Client: Which surface of the target does this antibody Fv cover?

The target is a putative pterin-4-alpha-carbinolamine dehydratase: MDDTRLKPEELNDALTAREGWALAEDETAITRDFKFADFREAFAFMSECALAAERLDHHPSWNNVYNRVGVSLTTHSSGGVSARDIEMSKIMDAAARRYGI

The starting design is: VH: QVQLQESGPGLVKPSETLSLTCTVSGYTINKSFYYGWIRQPPGKGLEWIGSIDVRGNSNYNPSLKTRVTISVDTSKNQFSLKLSSVTAADTAVYYCAREYRRYSIIDPSRNLSVGIWGQGTMVTVSS VL: QSALTQPPSASGSPGQSVTISCTGTSSDIGGGYAVSWYQQHPGKAPKLMIYEDSKRRSGVPDRFSGSKSGNTASLTVSGLQAEDEADYYCSSLNSNGNVVFGGGTKLTVL

Computed backbone of the complex, before any changes:
Amino acid sequence: MDDTRLKPEELNDALTAREGWALAEDETAITRDFKFADFREAFAFMSECALAAERLDHHPSWNNVYNRVGVSLTTHSSGGVSARDIEMSKIMDAAARRYGI
Amino acid sequence: QVQLQESGPGLVKPSETLSLTCTVSGYTINKSFYYGWIRQPPGKGLEWIGSIDVRGNSNYNPSLKTRVTISVDTSKNQFSLKLSSVTAADTAVYYCAREYRRYSIIDPSRNLSVGIWGQGTMVTVSS
Amino acid sequence: QSALTQPPSASGSPGQSVTISCTGTSSDIGGGYAVSWYQQHPGKAPKLMIYEDSKRRSGVPDRFSGSKSGNTASLTVSGLQAEDEADYYCSSLNSNGNVVFGGGTKLTVL
Repeated sequence: MDDTRLKPEELNDALTAREGWALAEDETAITRDFKFADFREAFAFMSECALAAERLDHHPSWNNVYNRVGVSLTTHSSGGVSARDIEMSKIMDAAARRYGI
Repeated sequence: QVQLQESGPGLVKPSETLSLTCTVSGYTINKSFYYGWIRQPPGKGLEWIGSIDVRGNSNYNPSLKTRVTISVDTSKNQFSLKLSSVTAADTAVYYCAREYRRYSIIDPSRNLSVGIWGQGTMVTVSS
Repeated sequence: QSALTQPPSASGSPGQSVTISCTGTSSDIGGGYAVSWYQQHPGKAPKLMIYEDSKRRSGVPDRFSGSKSGNTASLTVSGLQAEDEADYYCSSLNSNGNVVFGGGTKLTVL
């Protein structure tokens, strides 16, 4: 998996395909918020994503309050968004679909 | 290096339409931001004119709303301002700008930051 | 309209601290809308200094700080330096989704 920072057109194409994700203000991360029915679902989502993050060796910056999970993905070695962030975003979207999100 | 550059006539006659274009480089116009115009009459403060997103959702300063149209052309990576029926009061430096308005579900403070500005272009309305 | 009220001027000597206020209403600052602050040197475009009430933009010295309480936001510039002499503007969204700016404060370093 390539850790190279995506070029602007590549990043735009990737974000067009990822409806729920958007750039942070400084363009160094992609962000998405998830809202679940309760903490049980939020924690299950985070647990599934944590195992996938470990397998991918690429971990999100995220936080959780009750049923809400805020996610930021960046590749520090690239100074921005790489293909690894896009792959992790796909995994997180797929995990959220289990709960109708 | 994201850059915004204003272009258009620096002199406009009273009653005519002021038309400016902002060309975006180093960045592709997308859904993550709003794009807008802010002006500053000589020696005066900043006045927001209006903003638009790529879906066409726009907000305009109520004092200018009847005379203002802002549009986006994603194929040219540009956005524009038209201000009709100008008078000497419309003489100002015009800035194009990129606005960030996203907020977090965890911290739902409603944010605005204008992180990227053009250099500004002086438009004089000659009576 | 200038919906946010700022003092028209402020001053301080080098090394001192100056605080610039920005007062709004329940429709903007008081309604949970975050404040951003801009510095403008003569002939230049404004530059974002503070966003989300208190966060410094990358590259902004830590002697610039922001805070908010109720309807009033504050920008504090500590350890004043000659280059801090500029105009300062606050801004936020309002409940209609419109951008509002303060009238600006001219900071003079004595």

Consultant: It covers part of a helix, a loop rich in acidic residues, and neighbouring strands. All structures and outcomes here come from computation, not measurement. Numbering runs sequentially along each chain, and heavy and light denote the binder's chains.

Client: Is predicted binding worse or better with heavy T28S + F33I?

Consultant: Far worse. In the starting design, heavy Thr28 rests against target Asn12, and heavy Phe33 against target Leu23 and Glu25. The mutant has no reliable placement, so contacts cannot show which of these CDR-H1 substitutions is responsible.

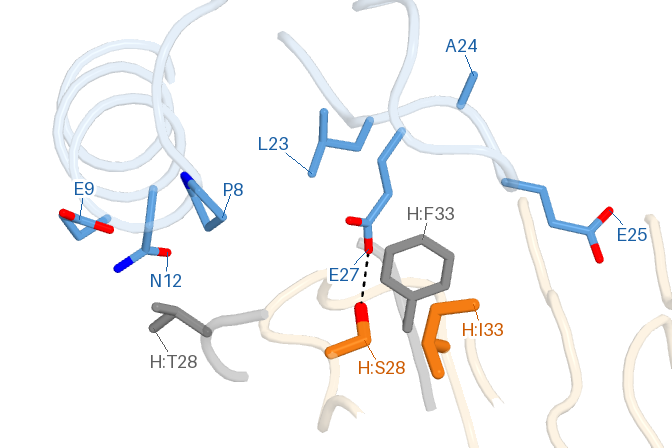
Heavy T28S + F33I near target Asn12, Leu23 and Glu25, with old side chains gray, new ones orange and target residues blue. Here and below, any dashes link polar atoms that lie close in one sampled model; only those that persist from model to model count as bonds in the text.

Client: Could heavy I106V + D107Y give a tighter hold?

Consultant: Yes, a tighter hold is predicted, and this becomes the working design. In CDR-H3, the smaller heavy Val106 still meets target Val65, Arg68 and Val69. Heavy Asp107 has no lasting contact, whereas tyrosine lies against target Val65. Covering that hydrophobic side chain plausibly helps, though neither substitution is tested alone.

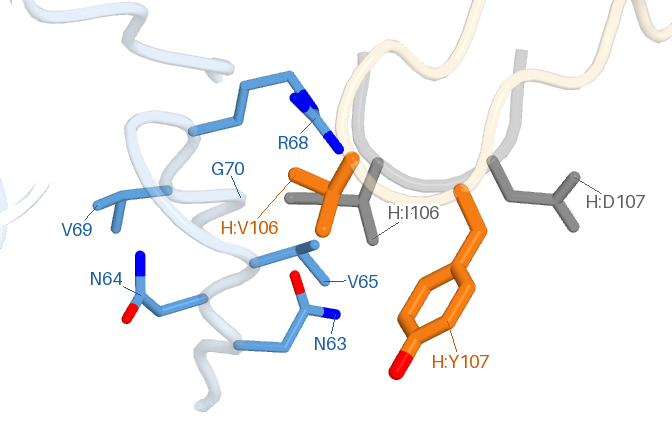
Heavy I106V + D107Y near target Val65, Arg68 and Val69.

Client: Does heavy R102Y + light R57F reduce affinity?

Consultant: Yes, predicted affinity drops sharply. Heavy Arg102 forms a salt bridge with target Asp33, and light Arg57 with target Glu25. The tyrosine finds no steady partner, and the phenylalanine touches Glu25 without balancing its charge. New hydrogen bonds elsewhere apparently cannot compensate.

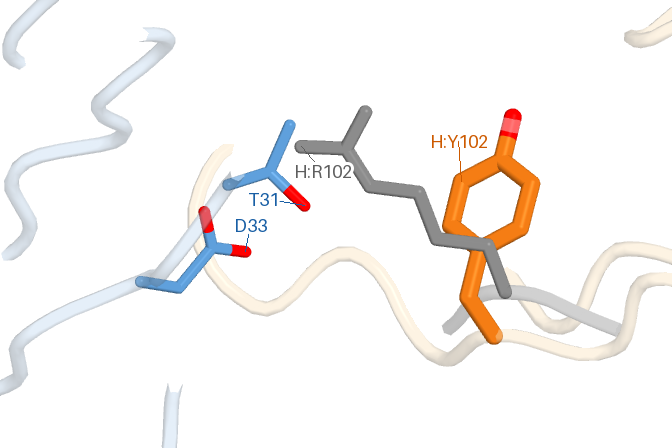
Heavy R102Y near target Thr31 and Asp33.

Client: Can the heavy R55N + G115R mutant out-bind the working design?

Consultant: No, it is predicted to fall short. Heavy position 55, in CDR-H2, gives up its salt bridge to target Glu19. Heavy Arg115 makes one with target Glu25, which the glycine only grazes, but heavy Ser32 loses contact with target Ala22, and heavy Phe33 with target Glu25. The bulky arginine may disturb the fit along this loop.

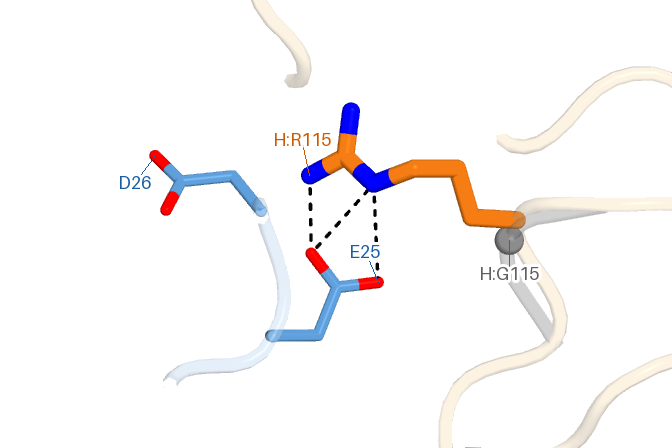
Heavy G115R near target Glu25 and Asp26.

Client: What does heavy T28I do to affinity?

Consultant: It raises predicted affinity and joins the working design. The threonine meets only Asn12 on the target helix, while isoleucine also reaches Pro8 and Glu9. A larger nonpolar side chain probably suits the proline ring and the carbon portion of the glutamate.

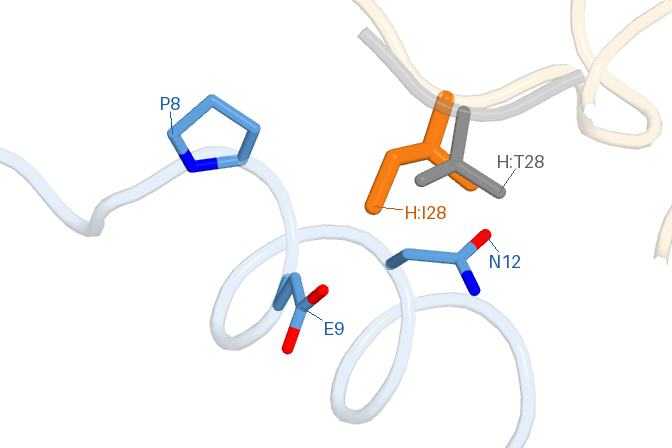
Heavy T28I near target Pro8, Glu9 and Asn12.

Client: Is binding worse or better with heavy G26W + R55K?

Consultant: Neither; modelled binding is about the same, so the working design stays. Despite its size, heavy Trp26 only brushes target Pro8, as the glycine does. Heavy Lys55 keeps the positive charge but loses the salt bridge to target Glu19, suggesting that this bridge is dispensable.

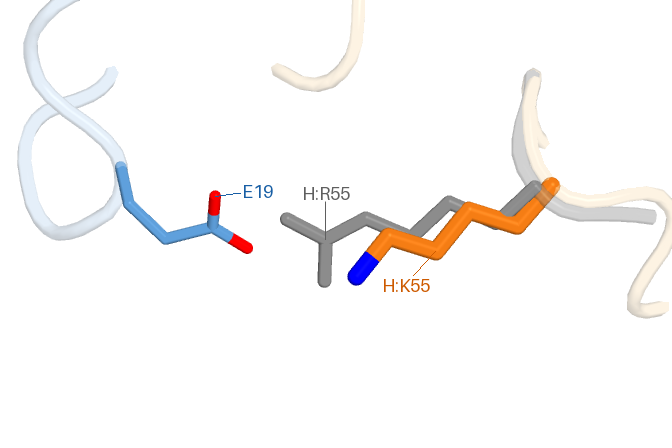
Heavy R55K near target Glu19.

Client: Could heavy Y100H + S104D tighten the hold?

Consultant: Yes, the computed hold is tighter, and both are carried forward. Heavy His100 keeps the tyrosine's contacts with target Ala24 and Glu25 and adds a hydrogen bond to the backbone of target Leu23. Heavy Val106 also gains a backbone hydrogen bond to target Arg68. Heavy Asp104, however, puts a negative charge near target Asp33, which the serine scarcely touches. The new bonds may outweigh that repulsion, but the substitutions' separate effects are unknown.

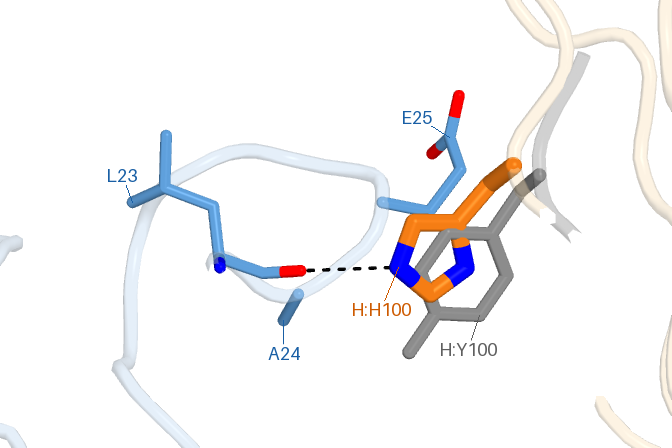
Heavy Y100H near target Leu23, Ala24 and Glu25.

Client: Does heavy R98E reduce affinity?

Consultant: Yes, the predicted loss is large. Heavy Arg98 hydrogen-bonds to the backbone of target Glu25 and forms a salt bridge with target Glu27. The mutant cannot be placed with confidence, but glutamate would presumably forfeit both interactions and repel the acidic loop.

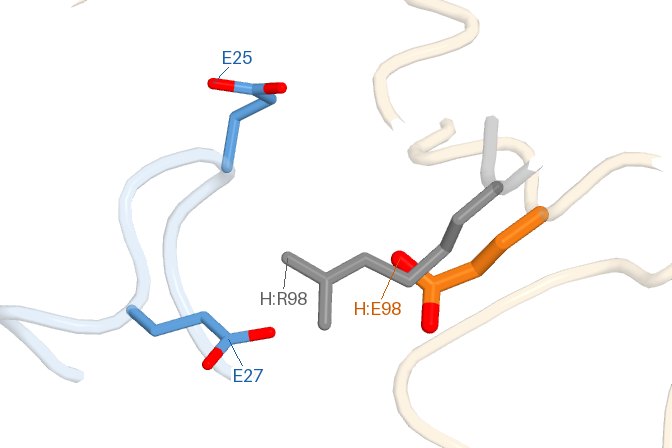
Heavy R98E near target Glu25 and Glu27.

Client: Can heavy R102S + G115D out-bind the working design?

Consultant: No, it is expected to fall far short. Serine cannot reproduce heavy Arg102's salt bridge to target Asp33, and aspartate adds negative charge where heavy Gly115 skims target Glu25. Either could hurt, though the mutant's binding position is too uncertain to confirm it.

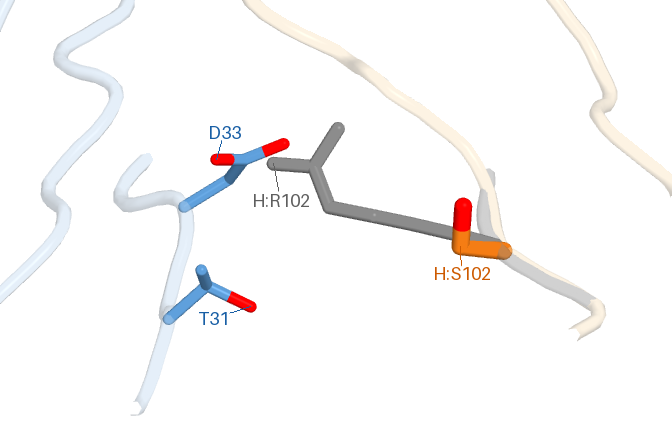
Heavy R102S near target Thr31 and Asp33, with the mutant laid onto the earlier design's pose.

Client: What happens to affinity with heavy Y27P + F33W?

Consultant: Predicted affinity falls steeply. Heavy Tyr27 lies against target Glu27, whereas the proline meets target Pro8 and Glu9. Nearby, heavy Ile28 loses target Glu9 and Asn12, and heavy Lys31 loses its hydrogen bond to the backbone of target Arg18. Heavy Trp33 keeps the phenylalanine's partners. Proline's restricted backbone may reshape CDR-H1, but tryptophan's bulk could contribute too.

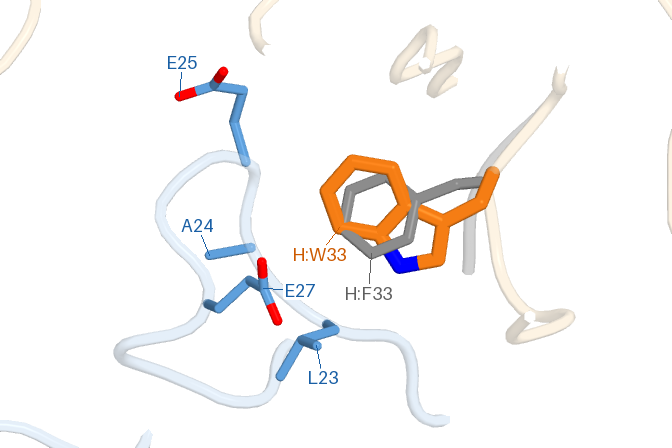
Heavy F33W near target Leu23, Glu25 and Glu27.

Client: Is binding worse or better with heavy V106F?

Consultant: Worse, by prediction. The ring retains target Val65, Arg68 and Val69 and extends to Asn63, Asn64 and Gly70. Yet the backbone hydrogen bonds from heavy position 106 to target Arg68 and from heavy Ile105 to target Asp33 disappear, and heavy Tyr107 leaves target Val65. The extra bulk seems to lever CDR-H3 out of alignment, so touching more surface need not help.

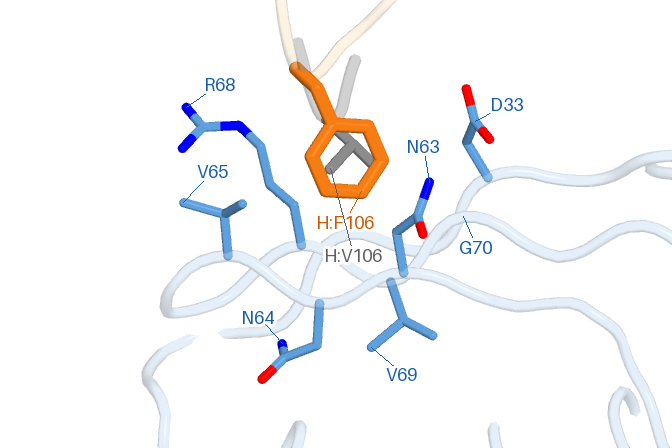
Heavy V106F near target Asp33, Asn63, Val65, Arg68 and Val69.

Client: Could heavy I105L give a tighter hold?

Consultant: No, the modelled hold stays similar, and isoleucine remains. Leucine preserves the backbone hydrogen bonds to target Asp33 and Arg68 and the packing against Asp33 and Lys35. It also touches target Phe34, with no evident benefit.

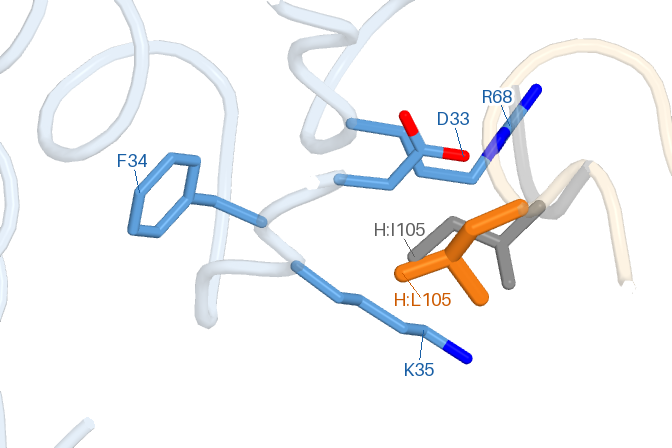
Heavy I105L near target Asp33, Phe34, Lys35 and Arg68.

Client: Does heavy R102K + light R57E reduce affinity?

Consultant: Yes, it reduces predicted affinity. Heavy Lys102 maintains the salt bridge to target Asp33, while light Glu57 replaces the bridge to target Glu25 with a meeting of like charges. That reversal in CDR-L2 is the likelier cause, although it is not isolated.

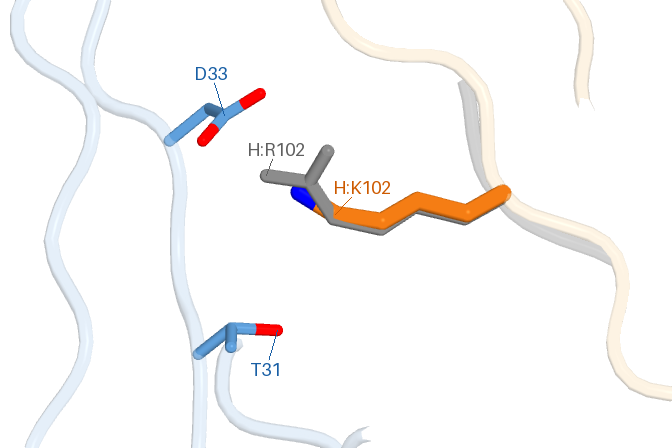
Heavy R102K near target Thr31 and Asp33.

Client: Can heavy S32T + I105F out-bind the working design?

Consultant: No, it is predicted to fall well short. Heavy Thr32 keeps the serine's contacts with target Ala22 and Leu23, including the hydrogen bond. Heavy Phe105 retains its backbone bonds but loses contact with target Lys35. These modest changes do not explain so large a drop.

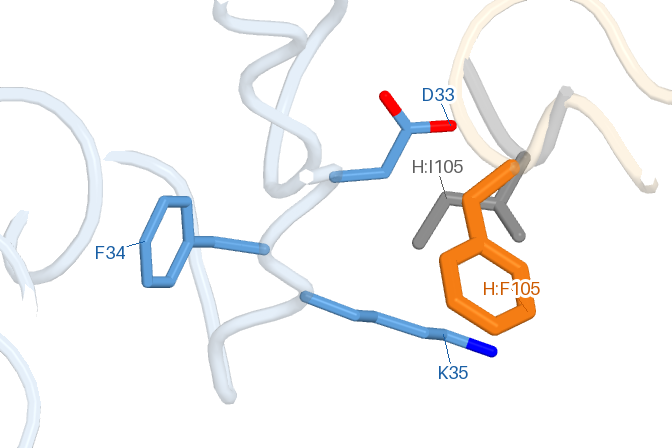
Heavy I105F near target Asp33, Phe34 and Lys35.

Client: What does heavy K31F + F33Y do to affinity?

Consultant: It greatly reduces computed affinity. Heavy Lys31 donates hydrogen bonds to the backbone of target Leu15, Arg18 and Trp21. Phenylalanine's ring cannot, and sits against target Glu19 and Gly20 instead. The binder shifts, with heavy Tyr33 trading the old packing on target Leu23, Glu25 and Glu27 for contact with Ala22 and a hydrogen bond to the Leu23 backbone. Heavy Ser32 lets go of target Leu23. Losing the lysine anchor may drive this, but the added hydroxyl could also matter.

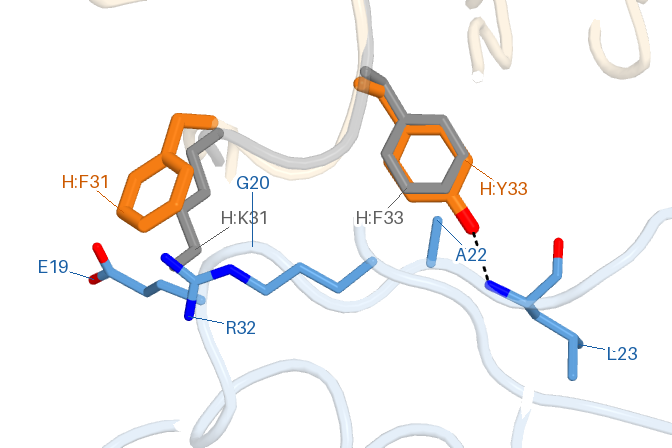
Heavy K31F + F33Y near target Glu19, Gly20, Ala22 and Leu23, with the old binder laid onto the new pose.

Client: Which design comes out best overall?

Consultant: The one carrying heavy T28I + Y100H + S104D + I106V + D107Y, with the light chain unchanged. Its predicted binding is far better than the starting design's, and its interface is confidently modelled.

Its sequence is: VH: QVQLQESGPGLVKPSETLSLTCTVSGYIINKSFYYGWIRQPPGKGLEWIGSIDVRGNSNYNPSLKTRVTISVDTSKNQFSLKLSSVTAADTAVYYCAREHRRYDIVYPSRNLSVGIWGQGTMVTVSS VL: QSALTQPPSASGSPGQSVTISCTGTSSDIGGGYAVSWYQQHPGKAPKLMIYEDSKRRSGVPDRFSGSKSGNTASLTVSGLQAEDEADYYCSSLNSNGNVVFGGGTKLTVL

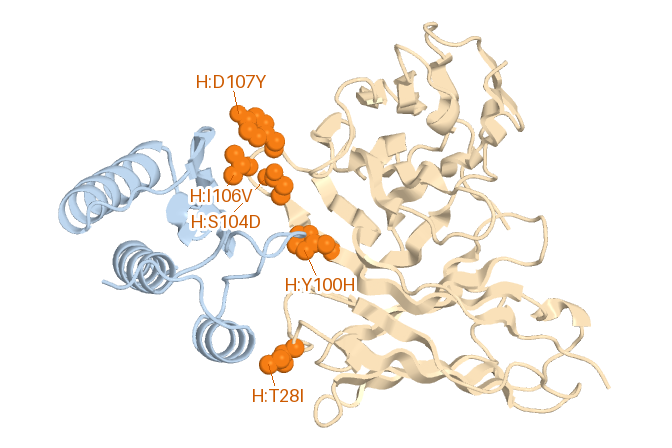
The whole final complex, with the target pale blue, the binder pale orange and side chains that differ from the start as orange spheres.

Client: What does this target want from a binder?

Consultant: The predictions favor positive charges facing its acidic residues: heavy Arg98 at target Glu27, heavy Arg102 at target Asp33, and light Arg57 at target Glu25. An extra salt bridge is no guarantee, as the mutant with heavy Arg115 shows.

Along the helix and loop, they favor nonpolar packing from heavy Ile28 and retaining the rings of heavy Tyr27 and Phe33, with heavy Lys31, Ser32 and His100 hydrogen-bonding to the target's backbone. Against the strands, they favor aliphatic side chains that leave backbone bonds intact: isoleucine or leucine at heavy 105 and valine at heavy 106, alongside heavy Tyr107 covering target Val65.

They argue against acids at heavy 98 or light 57, losing the charge at heavy 102, phenylalanine at heavy 31, 105 or 106, and proline at heavy 27. Of these warnings, only those for heavy 98 and 106 rest on single substitutions; the rest are inferred from pairs.